User: The target is an archaeal TfoX N-terminal domain-containing protein.

Target sequence: MKNLRVRLETEILSWPNVTTKKMYGCPCYKYNEKLFAFLVTDGVVLTKTSELDKIKLSKEFIIKPFQAATKTMKGWPQIPLDETSDLKKIIAFIKKSYNQSTVME

Starting minibinder: QQLQQQQRKEFIQQLKDFLKFVRKNDKNKKAIKLIKKMIKVVEKNDEDEFEQMNELYDKAEKYLDPKSLAKLRSIMESRMVDIFLSEAQQ

In silico complex, binder last:
């Protein structure tokens, strides 16, 4: 798991104008201060996912909306991440969230 | 409106409620001490709050049972959401 998180982060940080900050134990990734993804214990949460991309994502993964305490973020799909994960496929969906963040002004 | 100030007070209350839960269920003295420090760090509201909270969380992870750790993680993630949504409104 730790090795998978490092490989994911290395790729994400290679993209133009990406910054990262760990907030309350969660690595967060922003394009010019616009959050597009963050890591949780057993998953990746996407924050700039279109409805079309959510549909595509649900065909590839068993996804759920991100939930924390009393909050449910229906627009923020959580993708499972474990030792068997297909990182290239997951990175592709993170890239879609990143791309969406680059066109939101 | 001081939504950010209300969200900070709610986070502090969630940590205080979590402290009560740990005292009843986990009873780990080191974890209790670390959670008390978390509350003080948030109340102080210094520039390095995120760094201090990350360090305290990493330490507390070692002493909390899995159920307690999951509750703390959920509280932390909820606070992170509040901060991100507040930043998106700027």
């Amino acid at each position: 798991m730790k090795n998978l998180r490092v490989r994911l982060e290395t790729e994400i940080l290679s993209w133009p104008n990406v910054t990262t900050k760990k907030m309350y134990g969660c690595p967060c990734y922003k394009y010019n201060e616009k959050l597009f993804a963050f890591l949780v214990t057993d998953g990746v949460v996407l924050t700039k996912t279109s409805e079309l991309d959510k549909i595509k994502l649900s065909k590839e993964f068993i996804i759920k909306p991100f939930q924390a305490a009393t909050k449910t973020m229906k627009g923020w799909p959580q993708i499972p991440l474990d030792e068997t994960s297909d990182l290239k496929k997951i990175i592709a969906f993170i890239k879609k969230s990143y791309n969406q963040s680059t066109v939101m002004e | 409106q001081q939504l950010q100030q209300q969200q900070r007070k709610e986070f502090i209350q969630q940590l205080k409620d979590f402290l009560k839960f740990v005292r009843k269920n986990d009873k780990n003295k080191k974890a209790i001490k670390l959670i008390k420090k978390m509350i003080k760090v948030v109340e102080k509201n210094d520039e390095d709050e995120f760094e201090q909270m990350n360090e305290l969380y990493d330490k507390a992870e070692k002493y909390l049972d899995p159920k307690s750790l999951a509750k703390l993680r959920s509280i932390m993630e909820s606070r992170m959401v509040d901060i991100f949504l507040s930043e998106a409104q700027q």

Reply: All structures and changes in binding described here are predictions, not measurements.

User: What does the binder mutation S78T do in the first trial?

Reply: It is expected to reduce affinity. In the binder's fourth helix, Ser78 rests against target Ala68 and hydrogen-bonds to target Lys71. Threonine only grazes Ala68 and Ala69, and binder Val81 also loses contact with Lys71. Threonine's branch next to the backbone may fit poorly where the helix meets this target loop. The starting design remains the reference, the best so far.

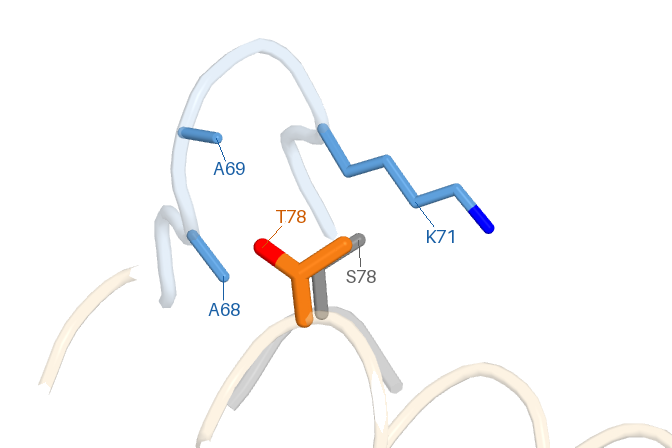
S78T near target Ala68, Ala69 and Lys71, with the old side chain gray, the new one orange and target residues blue. Each close-up shows one of several predicted models, with close polar atoms joined by dashes; a bond that most other predictions lack is treated as absent in the text.

User: What about M80F with L85F?

Reply: Predicted affinity is much lower. Both sit in helix 4. Phe80 keeps methionine's contacts with target Met23, Cys26, Cys28 and Phe38 and adds Leu35, while Phe85 still meets target Met73. Elsewhere, binder Glu87 loses its salt bridge to target Lys30, and binder Val81 leaves target Lys71. The rigid rings may disturb how the helix sits, though neither mutation can be blamed alone.

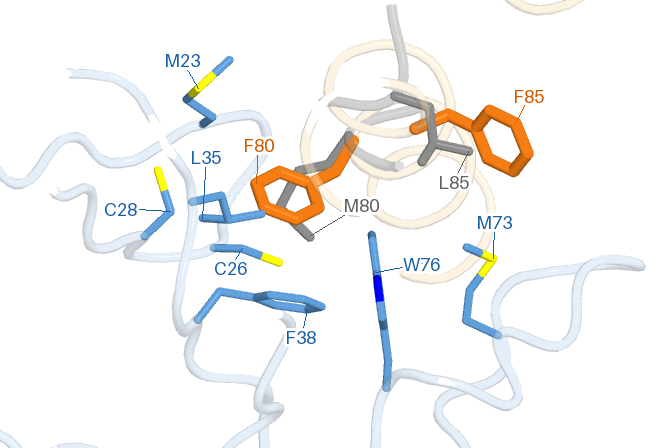
M80F and L85F among target Met23, Cys26, Cys28, Leu35, Phe38 and Met73.

User: How does R79S with L85V fare?

Reply: It gives a large predicted loss. In the reference, binder Arg79 lies against target Tyr24, and binder Leu85 against target Met73. Shorter side chains might give up both contacts, but the variant cannot be placed reliably on the target, so that is only a guess.

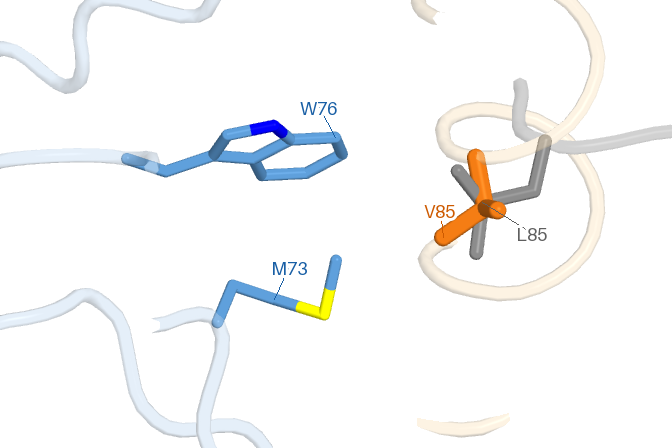
L85V beside target Met73 and Trp76.

User: And M80R together with L85W?

Reply: This is expected to be a much weaker binder. No dependable bound arrangement emerges, leaving only the old contacts to reason from. Arginine would bring a charge into the nonpolar patch that binder Met80 occupies, and tryptophan would add bulk beside target Met73. Either could be costly.

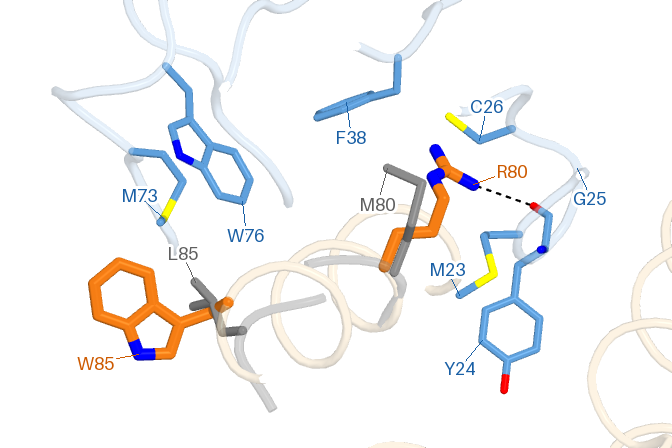
M80R and L85W with target Met23, Cys26, Phe38, Met73 and Trp76.

User: What happens with Y57R and I83V?

Reply: Predicted affinity is lower. Binder Tyr57, in helix 3, lies against target Gly25, which arginine hardly touches. In helix 4, Val83 keeps isoleucine's contact with target Tyr24 but not with Met23. The binder shifts, and its Phe11, Glu49 and Met53 all let go of Tyr24. New contacts from binder Glu77 and Met80 apparently do not compensate.

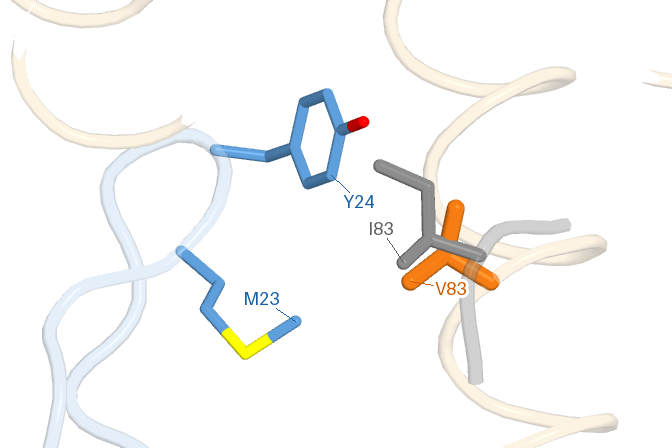
I83V next to target Met23 and Tyr24.

User: What does E77L do?

Reply: It is expected to enhance affinity. Leu77, in helix 4, touches the same target residues as the glutamate, Cys26 and Phe66. Both are nonpolar, so a hydrocarbon side chain probably suits them better than a carboxylate that must shed water. Contacts with target Tyr24 also rearrange: binder Asn54 and Tyr57 settle against it, while Phe11 and Glu49 release it. E77L is carried forward in the new reference.

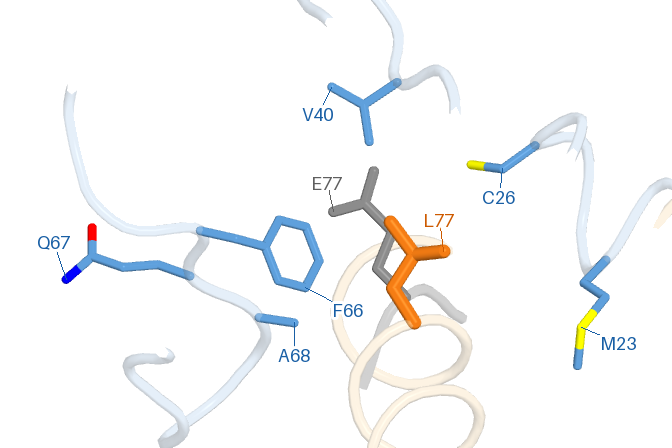
E77L with target Cys26, Val40 and Phe66.

User: How about V81A and F84E on that background?

Reply: The pair brings a predicted gain. In helix 4, Ala81 keeps valine's contacts with target Met73 and Trp76 but gives up Phe66 and Lys71. Binder Phe84 meets target Met23, Lys30 and Leu35, whereas Glu84 lies along Leu35 and Trp76. Among other changes, binder Glu10 gains a salt bridge to target Lys71, binder Ser78 loses its hydrogen bond to that lysine, and binder Leu77 reaches target Tyr24. Less bulk may let the helix settle better, though the contacts offer no clear explanation. Both mutations join the reference.

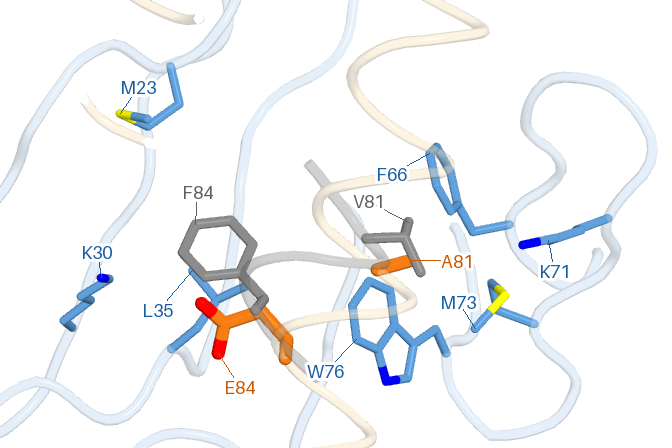
V81A and F84E among target Lys30, Leu35, Phe66, Met73 and Trp76.

User: What comes of N54M with S78K?

Reply: The variant is expected to be a weaker binder. Asn54, in helix 3, hydrogen-bonds to the target backbone at Lys22 and Tyr24. Methionine still touches target Met23 and Tyr24 but lacks the amide for those bonds. Binder Lys78 extends beyond target Ala68 to Ala69 and Lys71, and the salt bridge from binder Glu10 disappears. Lost hydrogen bonds and repulsion between the lysines are both plausible causes.

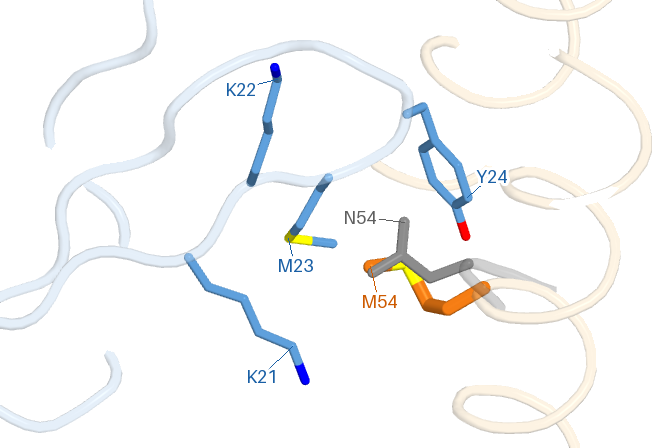
N54M alongside target Lys22, Met23 and Tyr24.

User: And E10M with E51L?

Reply: Predicted affinity is about the same. Binder Glu10, in helix 1, pairs with target Lys71, and binder Glu51, in helix 3, with target Lys21. The nonpolar replacements forfeit both salt bridges and only brush the lysines. These bridges may be worth little, perhaps because water competes for the charges. The reference stays.

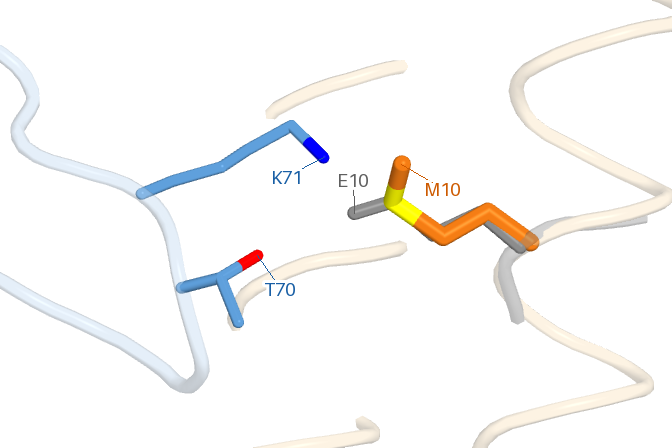
E10M near target Thr70 and Lys71.

User: What is the result of S74W plus A81Y?

Reply: They are expected to reduce affinity sharply. Binder Ser74, in helix 4, hydrogen-bonds to the backbone of target Ala69, and tryptophan trades that for contact with Phe66, Gln67 and Ala68. Binder Tyr81 retains target Met73 and Trp76, adding Lys71 and a hydrogen bond to the Gly75 backbone. However, binder Leu77 loses target Tyr24 and Cys26. The large rings may prop the helix away from that patch, despite making more contacts themselves.

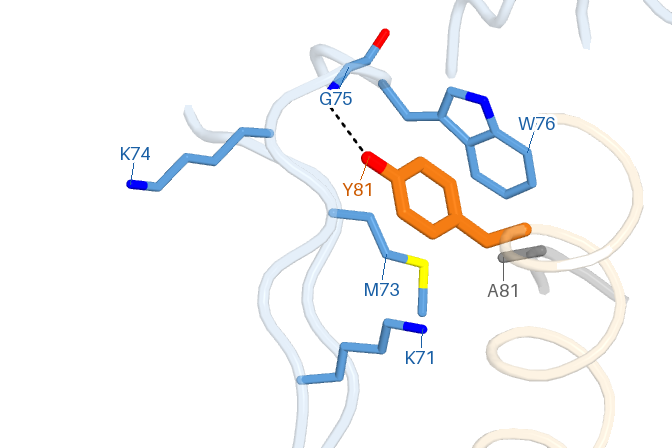
A81Y with target Lys71, Met73, Gly75 and Trp76.

User: How does D82H compare with the reference?

Reply: It is a predicted loss. Asp82, in helix 4, both lies against target Lys71 and forms a salt bridge with it. Histidine, usually neutral, scarcely meets the lysine, and binder Phe50 also loses target Met23 and Tyr24. This single mutation suggests that the acid here matters more than those at binder positions 10 and 51.

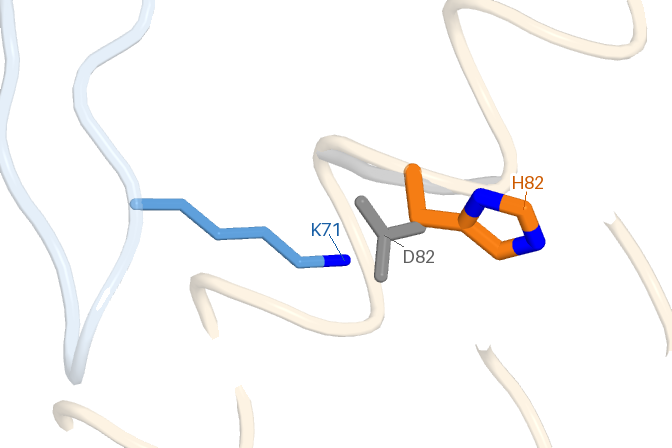
D82H beside target Lys71.

User: What about E51W and Y57P?

Reply: Predicted affinity is far lower. In the reference, binder Glu51 pairs with target Lys21, while binder Tyr57 presses against target Tyr24 and hydrogen-bonds to its backbone. Neither replacement holds a lasting contact with the target. Proline tends to disrupt helices, making it the likelier culprit, but this trial does not separate the two.

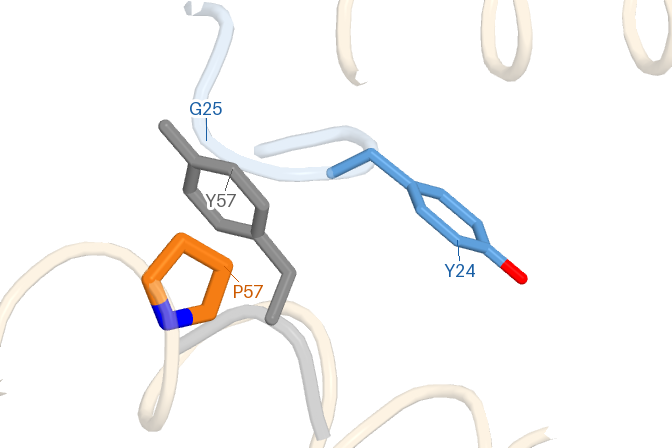
Y57P next to target Tyr24 and Gly25.

User: What do F50S and S78F do together?

Reply: They are expected to leave affinity essentially unchanged. In helix 3, serine largely gives up Phe50's contacts with target Met23 and Tyr24. Binder Phe78 spreads over target Ala68, Ala69 and Lys71, where serine meets only Ala68. The effects might cancel, or both might be small. Neither mutation is kept.

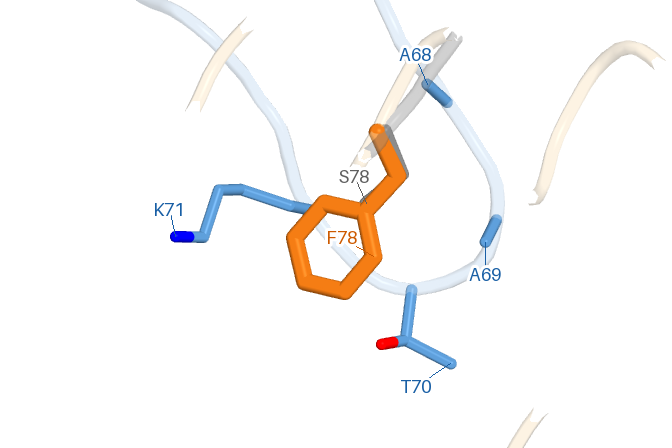
S78F by target Ala68, Ala69, Thr70 and Lys71.

User: How does E51L with A81K turn out?

Reply: The result is a large predicted loss. The model finds no trustworthy placement for this variant, so its contacts are unknown. Leucine cannot keep binder Glu51's salt bridge to target Lys21, but that mutation is tolerated alongside E10M. Suspicion therefore leans toward binder Lys81, which would put a long, charged side chain where alanine nestles against target Met73 and Trp76.

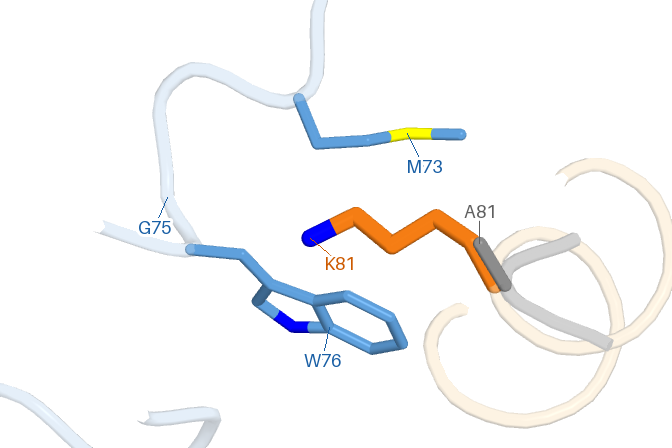
A81K near target Met73, Gly75 and Trp76.

User: And M76L alone?

Reply: There is no appreciable predicted gain or loss. Methionine and leucine both rest against target Tyr24 from helix 4, so either nonpolar side chain seems adequate. The reference keeps Met76.

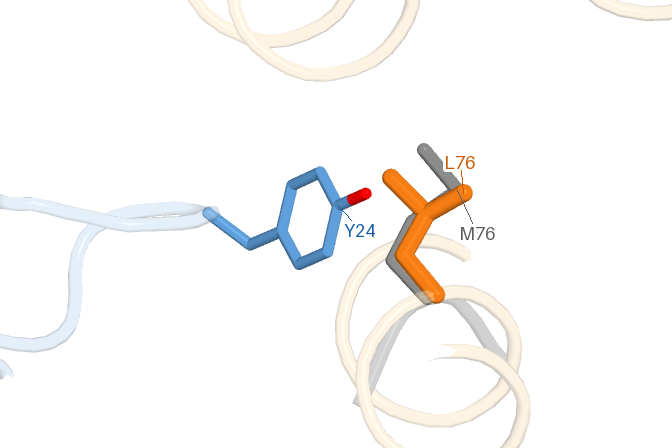
M76L beside target Tyr24.

User: What happens with F50L and S78A?

Reply: This variant is expected to be a stronger binder. In helix 3, Phe50's side-chain contacts with target Met23 and Tyr24 give way to a hydrogen bond from the Leu50 backbone to Tyr24. Binder Ala78 touches target Ala68, as serine does. Binder Met53 regains target Tyr24, and binder Met80 regains target Met23. The smaller leucine may make room for these contacts, and alanine may steady helix 4, but their contributions cannot be separated. Both mutations enter the reference.

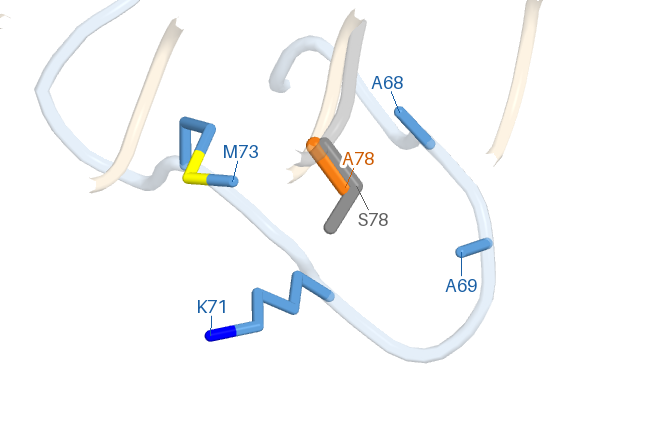
S78A with target Ala68, Ala69, Lys71 and Met73.

User: What about M76R with L77K?

Reply: The pair is expected to reduce affinity greatly. In the reference, binder Met76 and Leu77 both lean on target Tyr24, and Leu77 also covers target Cys26 and Phe66. The variant's position on the target is too uncertain to describe. Positive charges probably suit this largely nonpolar surface poorly, although either mutation could be responsible.

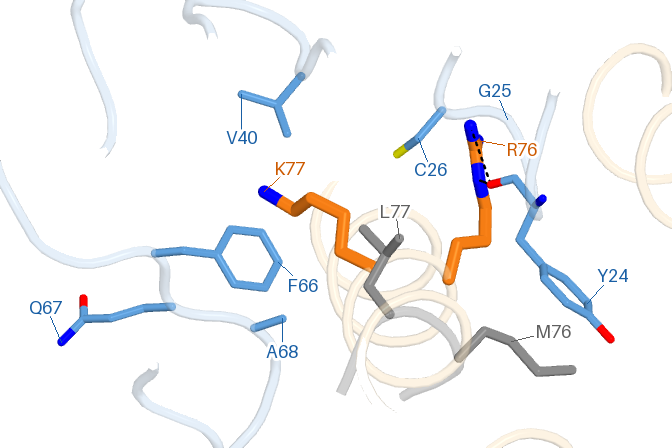
M76R and L77K among target Tyr24, Cys26, Val40 and Phe66.

User: Which design is best overall?

Reply: It is the one carrying F50L, E77L, S78A, V81A and F84E. Its predicted affinity is far higher than the starting design's, and its interface is modelled with confidence.

Final sequence: QQLQQQQRKEFIQQLKDFLKFVRKNDKNKKAIKLIKKMIKVVEKNDEDELEQMNELYDKAEKYLDPKSLAKLRSIMLARMADIELSEAQQ

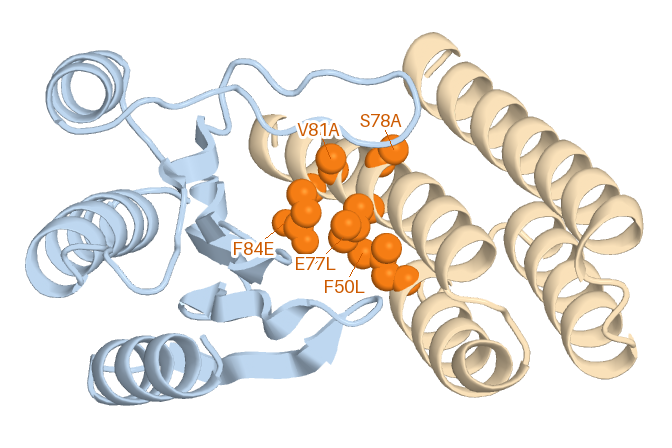
The whole final complex, with the target pale blue, the binder pale orange and the side chains that differ from the start as orange spheres.

User: What does this target want from a binder?

Reply: The predictions favor a nonpolar center on binder helix 4. Leu77 covers target Tyr24, Cys26 and Phe66, while the flexible Met80 meets target Met23, Tyr24, Cys28 and Phe38. Methionine or leucine serves at binder position 76. The best design has alanines at 78, facing target Ala68, and at 81, facing target Met73 and Trp76, with binder Glu84 and Leu85 also against Trp76. Those alanines, Glu84 and Leu50 arrive in paired mutations, so their individual worth is uncertain.

Around that center, the predictions favor keeping binder Asn54 and Tyr57, which contact target Tyr24 and hydrogen-bond to its backbone, and an acid at binder position 82 for target Lys71. The salt bridges from binder positions 10 and 51 appear dispensable.

They disfavor glutamate at binder position 77, threonine at 78 and histidine at 82. Judging from paired mutations only, they also argue against positive charge at 76, 77, 80 or 81, aromatic rings at 74, 80, 81 or 85, shortening Arg79 and Leu85 together, and proline at 57.